Mutating a nanobody against a RelE/ParE family toxin

The target is a bacterial toxin of the RelE/ParE family, from a type II toxin-antitoxin system.

Target sequence: MEVRVTKRAQAHIDRAALWWDENRPLAPEAFDEELAEAFSLLSAEPGIGAPVLNVHARGVRRVHLARVHYYLYYRVRGSRVEVLALWHTSRGIGPFL

Starting nanobody: QVQLQESGGGLVQAGGSLRLSCAASGSIDDKTVMTWYRQAPGKQREWVATMLGDGVKVYASSVEGRFTLSRDNAKNTVYLQMNSLKPEDTAVYYCNLLRGSKKYWGQGTQVTVSS

The site spans two helices and a strand. Target V3, V5, I13, A36 and F39 form a hydrophobic patch, with S40 and S43 at one edge and the acidic D21, E29, D32 and E33 at another. Numbering runs sequentially along each chain and follows no antibody scheme. Every structure and binding outcome here is computed, not measured.

1. The first mutant is V33L/L98Y/S101Q. In the starting nanobody, V33 of CDR1 rests against target A36. In CDR3, L98 lies across target E29, D32 and E33, while S101 touches E29 and hydrogen-bonds to E33. Predicted affinity is lower, so the start remains the incumbent. No reliable binding pose emerges. All three side chains grow, which suggests crowding, though none can be singled out.

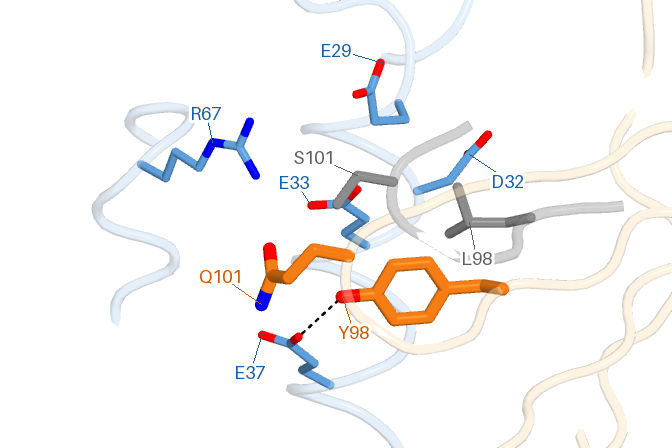
L98Y and S101Q near target E29, D32 and E33, with old side chains in gray, new ones in orange and target residues in blue. Here and below, any dashes link polar atoms that lie close in one sampled model; some don't hold up in repeat predictions, and the text doesn't count them.

2. L98H alone replaces the CDR3 leucine that covers target E29, D32 and E33. The mutant has lower predicted affinity and cannot be placed with confidence. Despite the acidic surroundings, this position may prefer an aliphatic group lying against the carbon portions of those side chains.

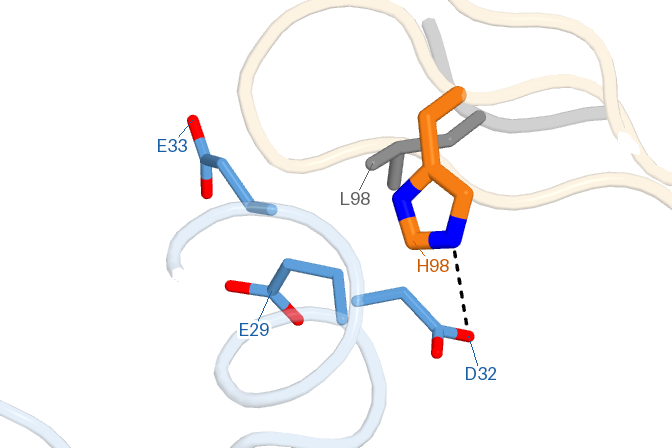
L98H with target E29, D32 and E33.

3. V58Y/L98V puts a ring in place of the CDR2 valine that meets target V3 and F39, and shortens the leucine over the acidic patch. Predicted affinity comes out lower. The binding geometry is uncertain; tyrosine may be too bulky, valine too short, or both.

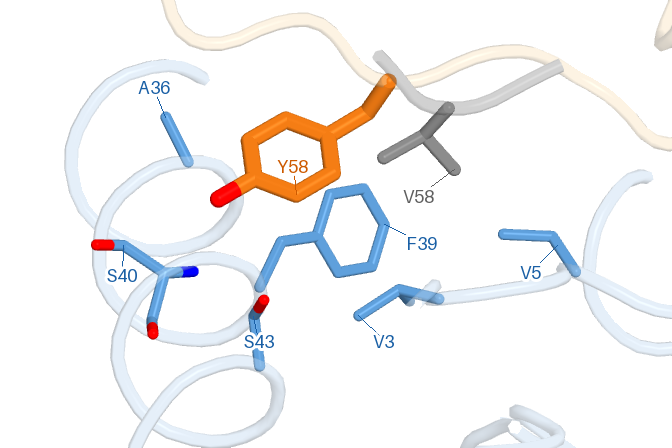
V58Y with target V3, V5, A36 and F39.

4. L52W/L98V pairs the same CDR3 shortening with a mutation in CDR2, where L52 contacts target A36, F39 and S40. Predicted affinity is much lower, and no convincing complex forms. Since L98V is shared with mutant 3, tryptophan at 52 may be harder to accommodate than tyrosine at 58.

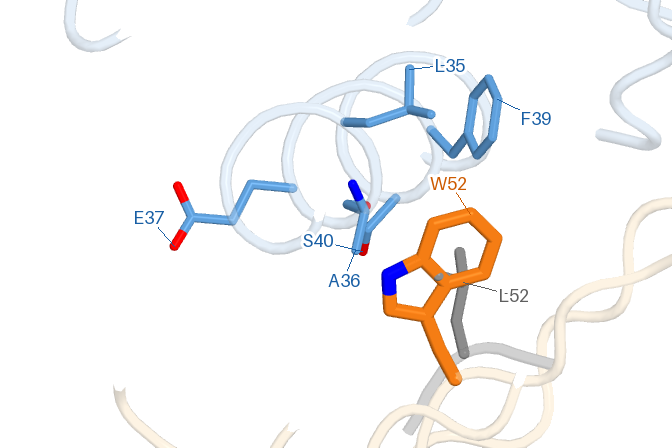
L52W, overlaid on the incumbent's pose, with target A36, F39 and S40.

5. D54S changes a CDR2 aspartate that only grazes target S40. Predicted affinity is much higher, and this mutant becomes the incumbent. The serine makes no consistent target contact, so direct interactions do not explain the gain. One plausible reason is the removal of a negative charge facing an already acidic target.

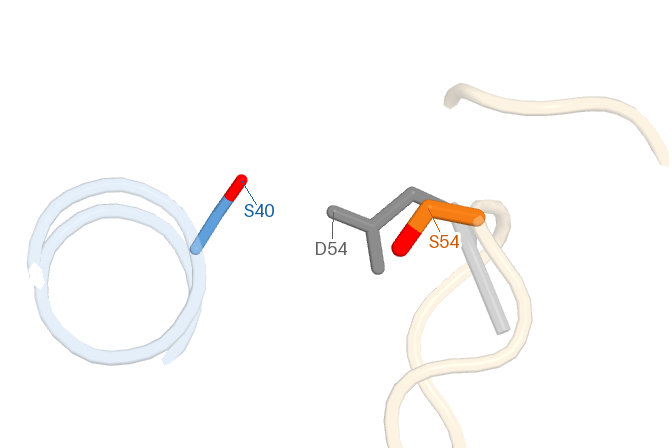
D54S beside target S40.

6. V33T/M34V/S54D alters two CDR1 residues and restores the CDR2 aspartate. Binder V33 leans on target A36, whereas M34 and S54 have no regular partner. The result is lower predicted affinity. T33 hardly reaches A36, D54 brushes target S40, and framework R45 loses contact with target L18. The returning charge is a likely contributor given mutant 5, and looser packing at 33 may add to the cost.

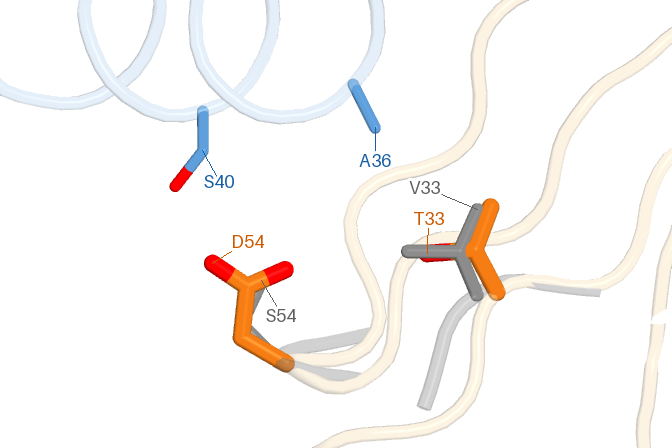
V33T and S54D with target A36 and S40.

7. V33L/L98G enlarges the valine against target A36 and removes the CDR3 side chain that now lies on target D32 and E33. Predicted affinity is much lower, with no dependable pose. Glycine presumably gives up packing and loosens the loop, although V33L, also present in mutant 1, may share the blame.

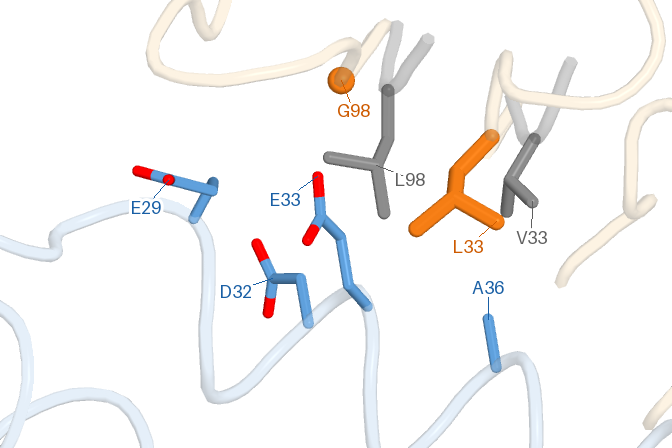
V33L and L98G with target E29, D32, E33 and A36.

8. V56A/K103S trims two side chains. V56 in CDR2 touches target S43. K103 in CDR3 forms salt bridges with target D21 and D32, hydrogen-bonds to the P28 backbone and lies against E29. This pair gives much lower predicted affinity and leaves the nanobody's placement unresolved. Losing a positive charge held between two carboxylates is the likelier cause, but the mutations are not separated.

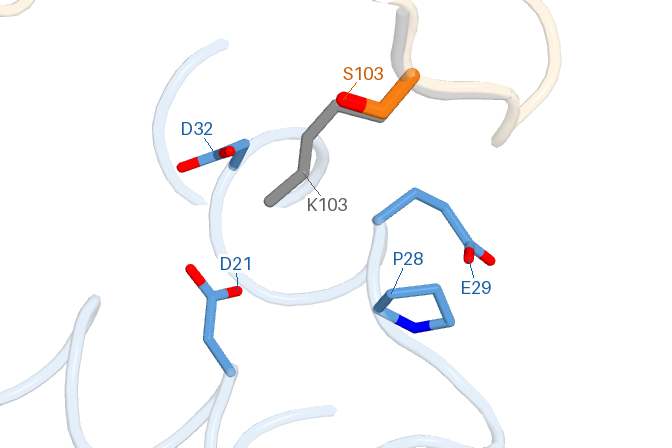
K103S, overlaid on the incumbent's pose, with target D21, P28, E29 and D32.

9. V56K substitutes lysine for the CDR2 valine next to target S43. Predicted affinity is much lower. The lysine still touches S43, so the contacts offer little explanation. A long, charged chain may pay for lost water and mobility here without gaining a salt bridge.

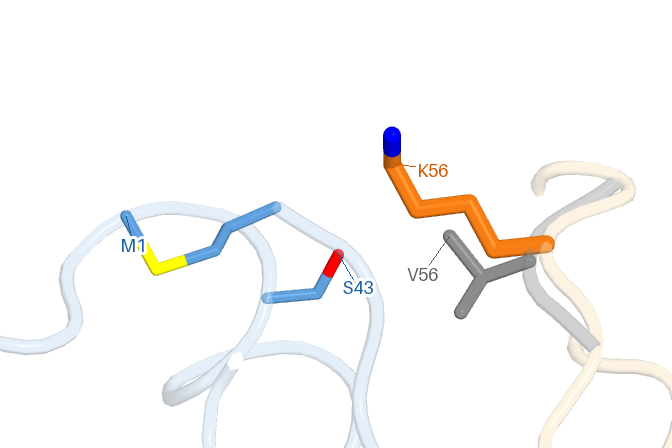
V56K with target M1 and S43.

10. L52T/S101G shrinks the CDR2 leucine on target A36, F39 and S40, and removes the CDR3 hydroxyl of a serine that touches target E29 and bonds to E33. Predicted affinity is much higher, and both mutations join D54S in the incumbent. T52 keeps the A36 and F39 contacts and adds a hydrogen bond to S40, while G101 merely skims E29. Binder W47 now reaches target I13 and F39, and binder T50 also meets F39, although binder E46 and W47 let go of target Q10. Threonine seems suited to the boundary between nonpolar and polar surface and may allow closer seating, but the glycine could also contribute.

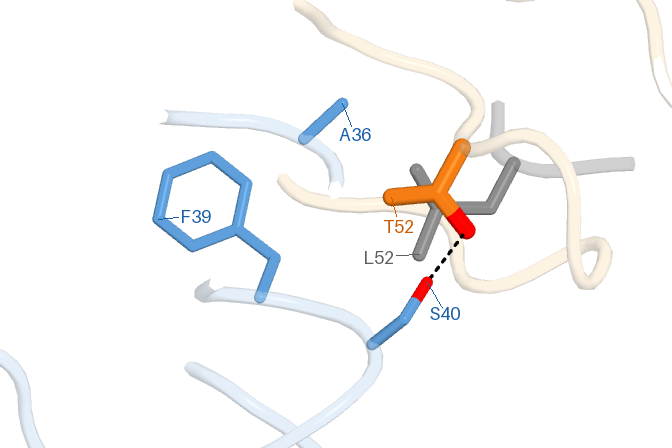
L52T with target A36, F39 and S40.

11. V58M lengthens the CDR2 valine nestled against target V3 and F39. The mutant's predicted affinity is much lower. Methionine keeps both partners, but binder W47 loses target I13 and F39, and binder T50 loses F39. Hydrogen bonds to target Q10 and K7 return. The longer chain appears to prop the nanobody off the hydrophobic patch, a loss those bonds do not repay.

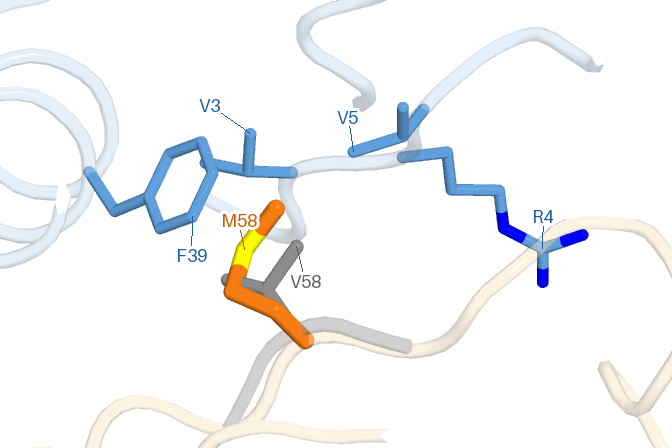
V58M with target V3, V5 and F39.

12. S54D/V56T/K57L falls entirely in CDR2. In the incumbent, S54 now hydrogen-bonds to target S40, V56 contacts target S43, and K57 is just within reach of target V3. Predicted affinity is lower. D54 retains the hydrogen bond, T56 rests on target F39, and L57 stays peripheral. With the bond preserved, the aspartate's charge is again a suspect, though either companion mutation may matter.

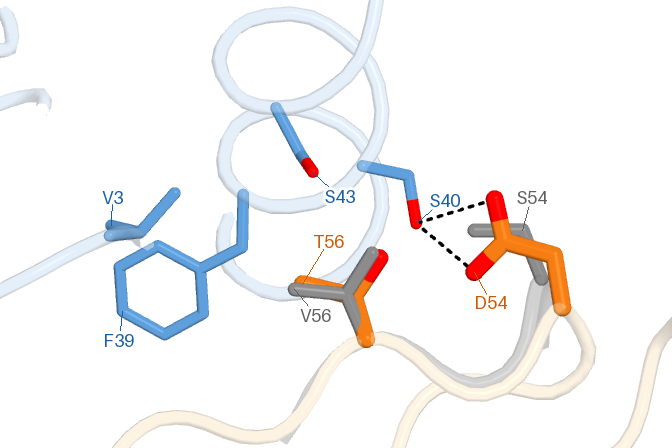
V56T and S54D with target F39, S40 and S43.

13. T50L swaps the CDR2 threonine touching target F39 for a larger, nonpolar residue. Lower predicted affinity follows. L50 reaches target A36 as well as F39, but binder W47 trades F39 for target Q10, and binder S62 loses its hydrogen bonds to Q10. The leucine probably makes its extra contact at the tryptophan's expense.

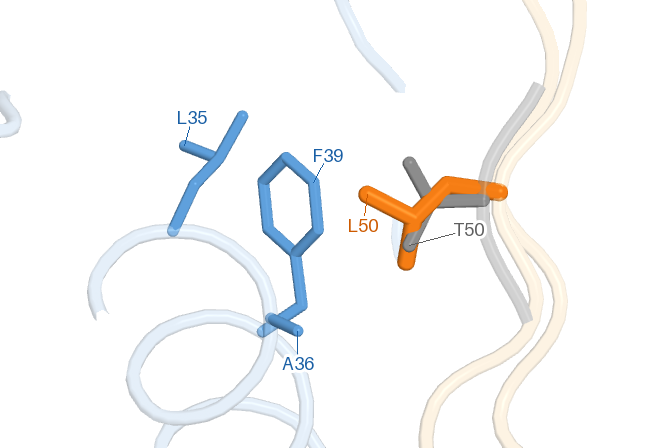
T50L with target L35, A36 and F39.

14. T50L/N96D again replaces the threonine on target F39, together with a CDR3 asparagine that lightly touches target D32. Predicted affinity is lower than the incumbent's. L50 once more meets target A36 and F39 while binder W47 loses F39, supporting the idea that they compete for room. D96 also places a negative charge near D32, where repulsion is expected.

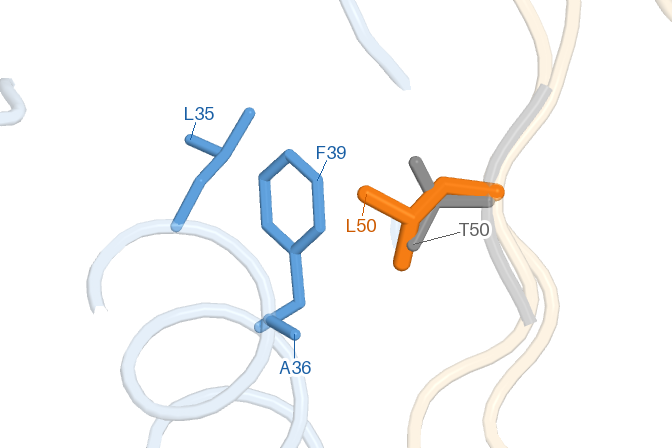
T50L in the double mutant, with target L35, A36 and F39.

15. T52Y/V58L enlarges two CDR2 residues: T52, which contacts target A36 and F39 and bonds to S40, and V58, which sits on target V3 and F39. Predicted affinity is lower, and the nanobody shifts. Y52 adds target L35 but lacks the S40 bond, and L58 moves to target V5 and Q10. New contacts appear, including binder D30 with target S40, while binder V33, Y37 and Q44 lose target A36, D32 and L18, respectively. The added bulk seems to force a less favorable seating.

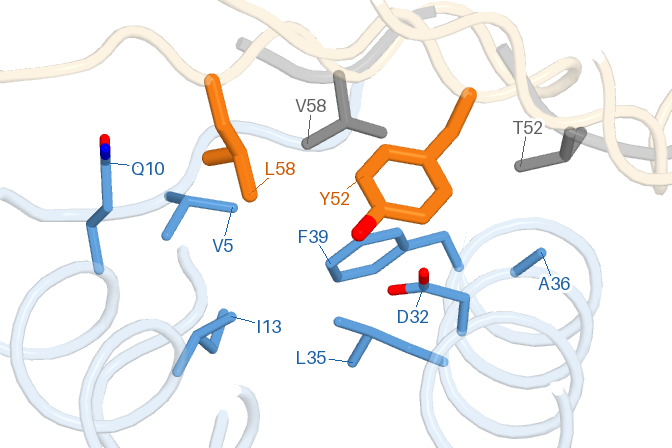
T52Y and V58L with target V5, Q10, L35, A36 and F39.

16. K57R/N96S/L98I changes one CDR2 and two CDR3 residues. K57 and N96 make only glancing contact with target V3 and D32, respectively, while L98 spans target E29, D32 and E33. Predicted affinity is higher, and all three mutations enter the incumbent. Each new residue keeps its predecessor's contacts, and binder R45 loses target L18, so the contacts leave the gain unexplained. The β-branched isoleucine might steady CDR3, but no mutation can be credited individually.

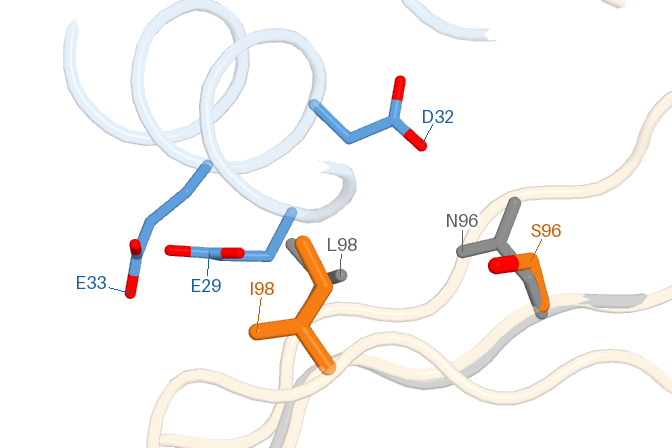
L98I and N96S with target E29, D32 and E33.

17. V58I/I98K/G101D extends the valine on target V3 and F39 and adds two charges to CDR3, where I98 covers target E29, D32 and E33 and G101 grazes E29. Predicted affinity is much lower, and no trustworthy pose results. Lysine could in principle pair with the acids, but lost packing at 98, repulsion from D101 or crowding at 58 may outweigh any attraction.

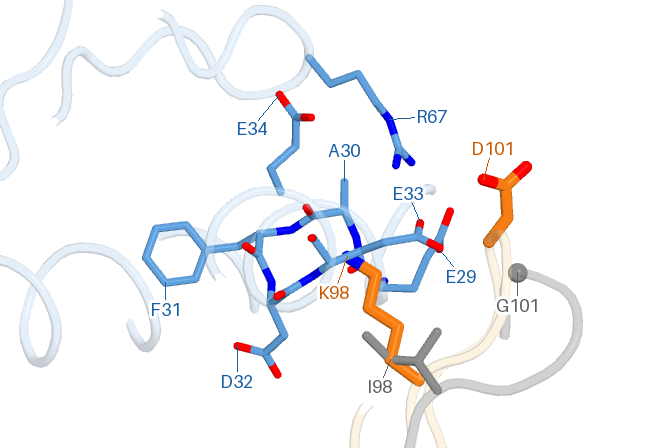
I98K and G101D, overlaid on the incumbent's pose, with target E29, D32 and E33.

18. V58W/I98P replaces the same valine against target V3 and F39 and the isoleucine across the acidic patch. The outcome is much lower predicted affinity. W58 keeps F39 but exchanges V3 for target A36, and P98 no longer reaches target D32. Despite new contacts with target L18 and Q10, binder W47 and T50 lose F39 and binder T52 loses A36. The indole probably displaces its neighbors, and proline may distort CDR3.

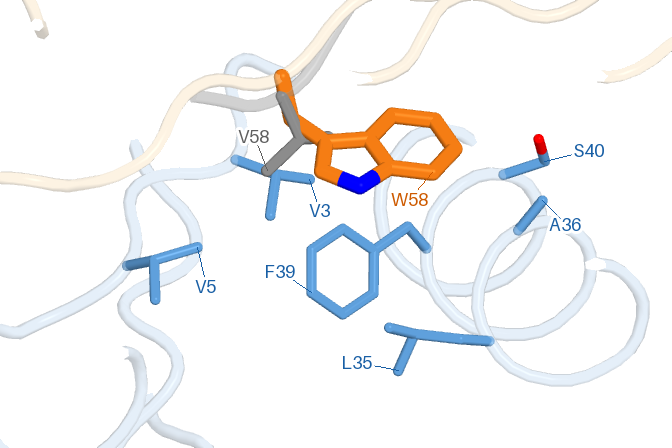
V58W with target V3, V5, A36 and F39.

The best design is mutant 16, which carries L52T/D54S/K57R/N96S/L98I/S101G and has much higher predicted affinity than the start. Its interface is modelled with confidence.

Final sequence: QVQLQESGGGLVQAGGSLRLSCAASGSIDDKTVMTWYRQAPGKQREWVATMTGSGVRVYASSVEGRFTLSRDNAKNTVYLQMNSLKPEDTAVYYCSLIRGGKKYWGQGTQVTVSS

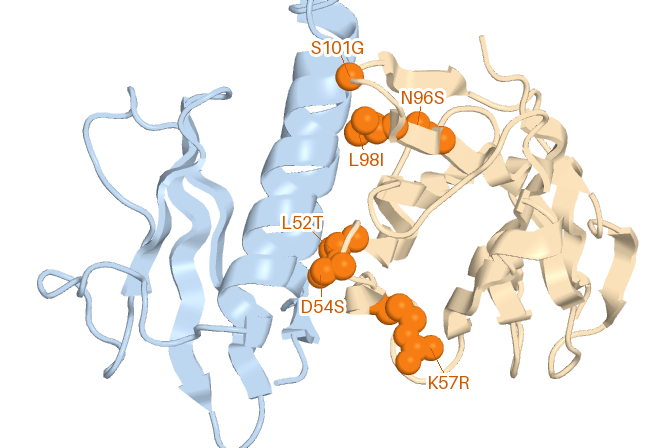
The final complex, with the target in pale blue, the nanobody in pale orange and side chains that differ from the start as orange spheres.

The predictions favor a binder that gathers W47, T50, T52 and V58 around target F39, with compact CDR2 side chains that leave the framework tryptophan room to reach target V5, I13 and F39. At the polar edge, they favor small hydroxyl residues at binder 52 and 54 for hydrogen bonds to target S40, and valine at 56 beside target S43. Binder V33 covers target A36. The framework adds polar anchors, pairing binder Y37 with target D32, R45 with D21, S61 and S62 with Q10, and E64 with R4.

Over the acidic patch, the favored arrangement is isoleucine or leucine at binder 98 and a lysine at 103 that bridges target D21 and D32. Single mutations argue against leucine at binder 50, aspartate at 54, lysine at 56, methionine at 58 and histidine at 98. Aromatic rings at 52 or 58, new acids in CDR3 and loss of K103 also look unfavorable in the predictions, though that evidence comes only from combined mutations.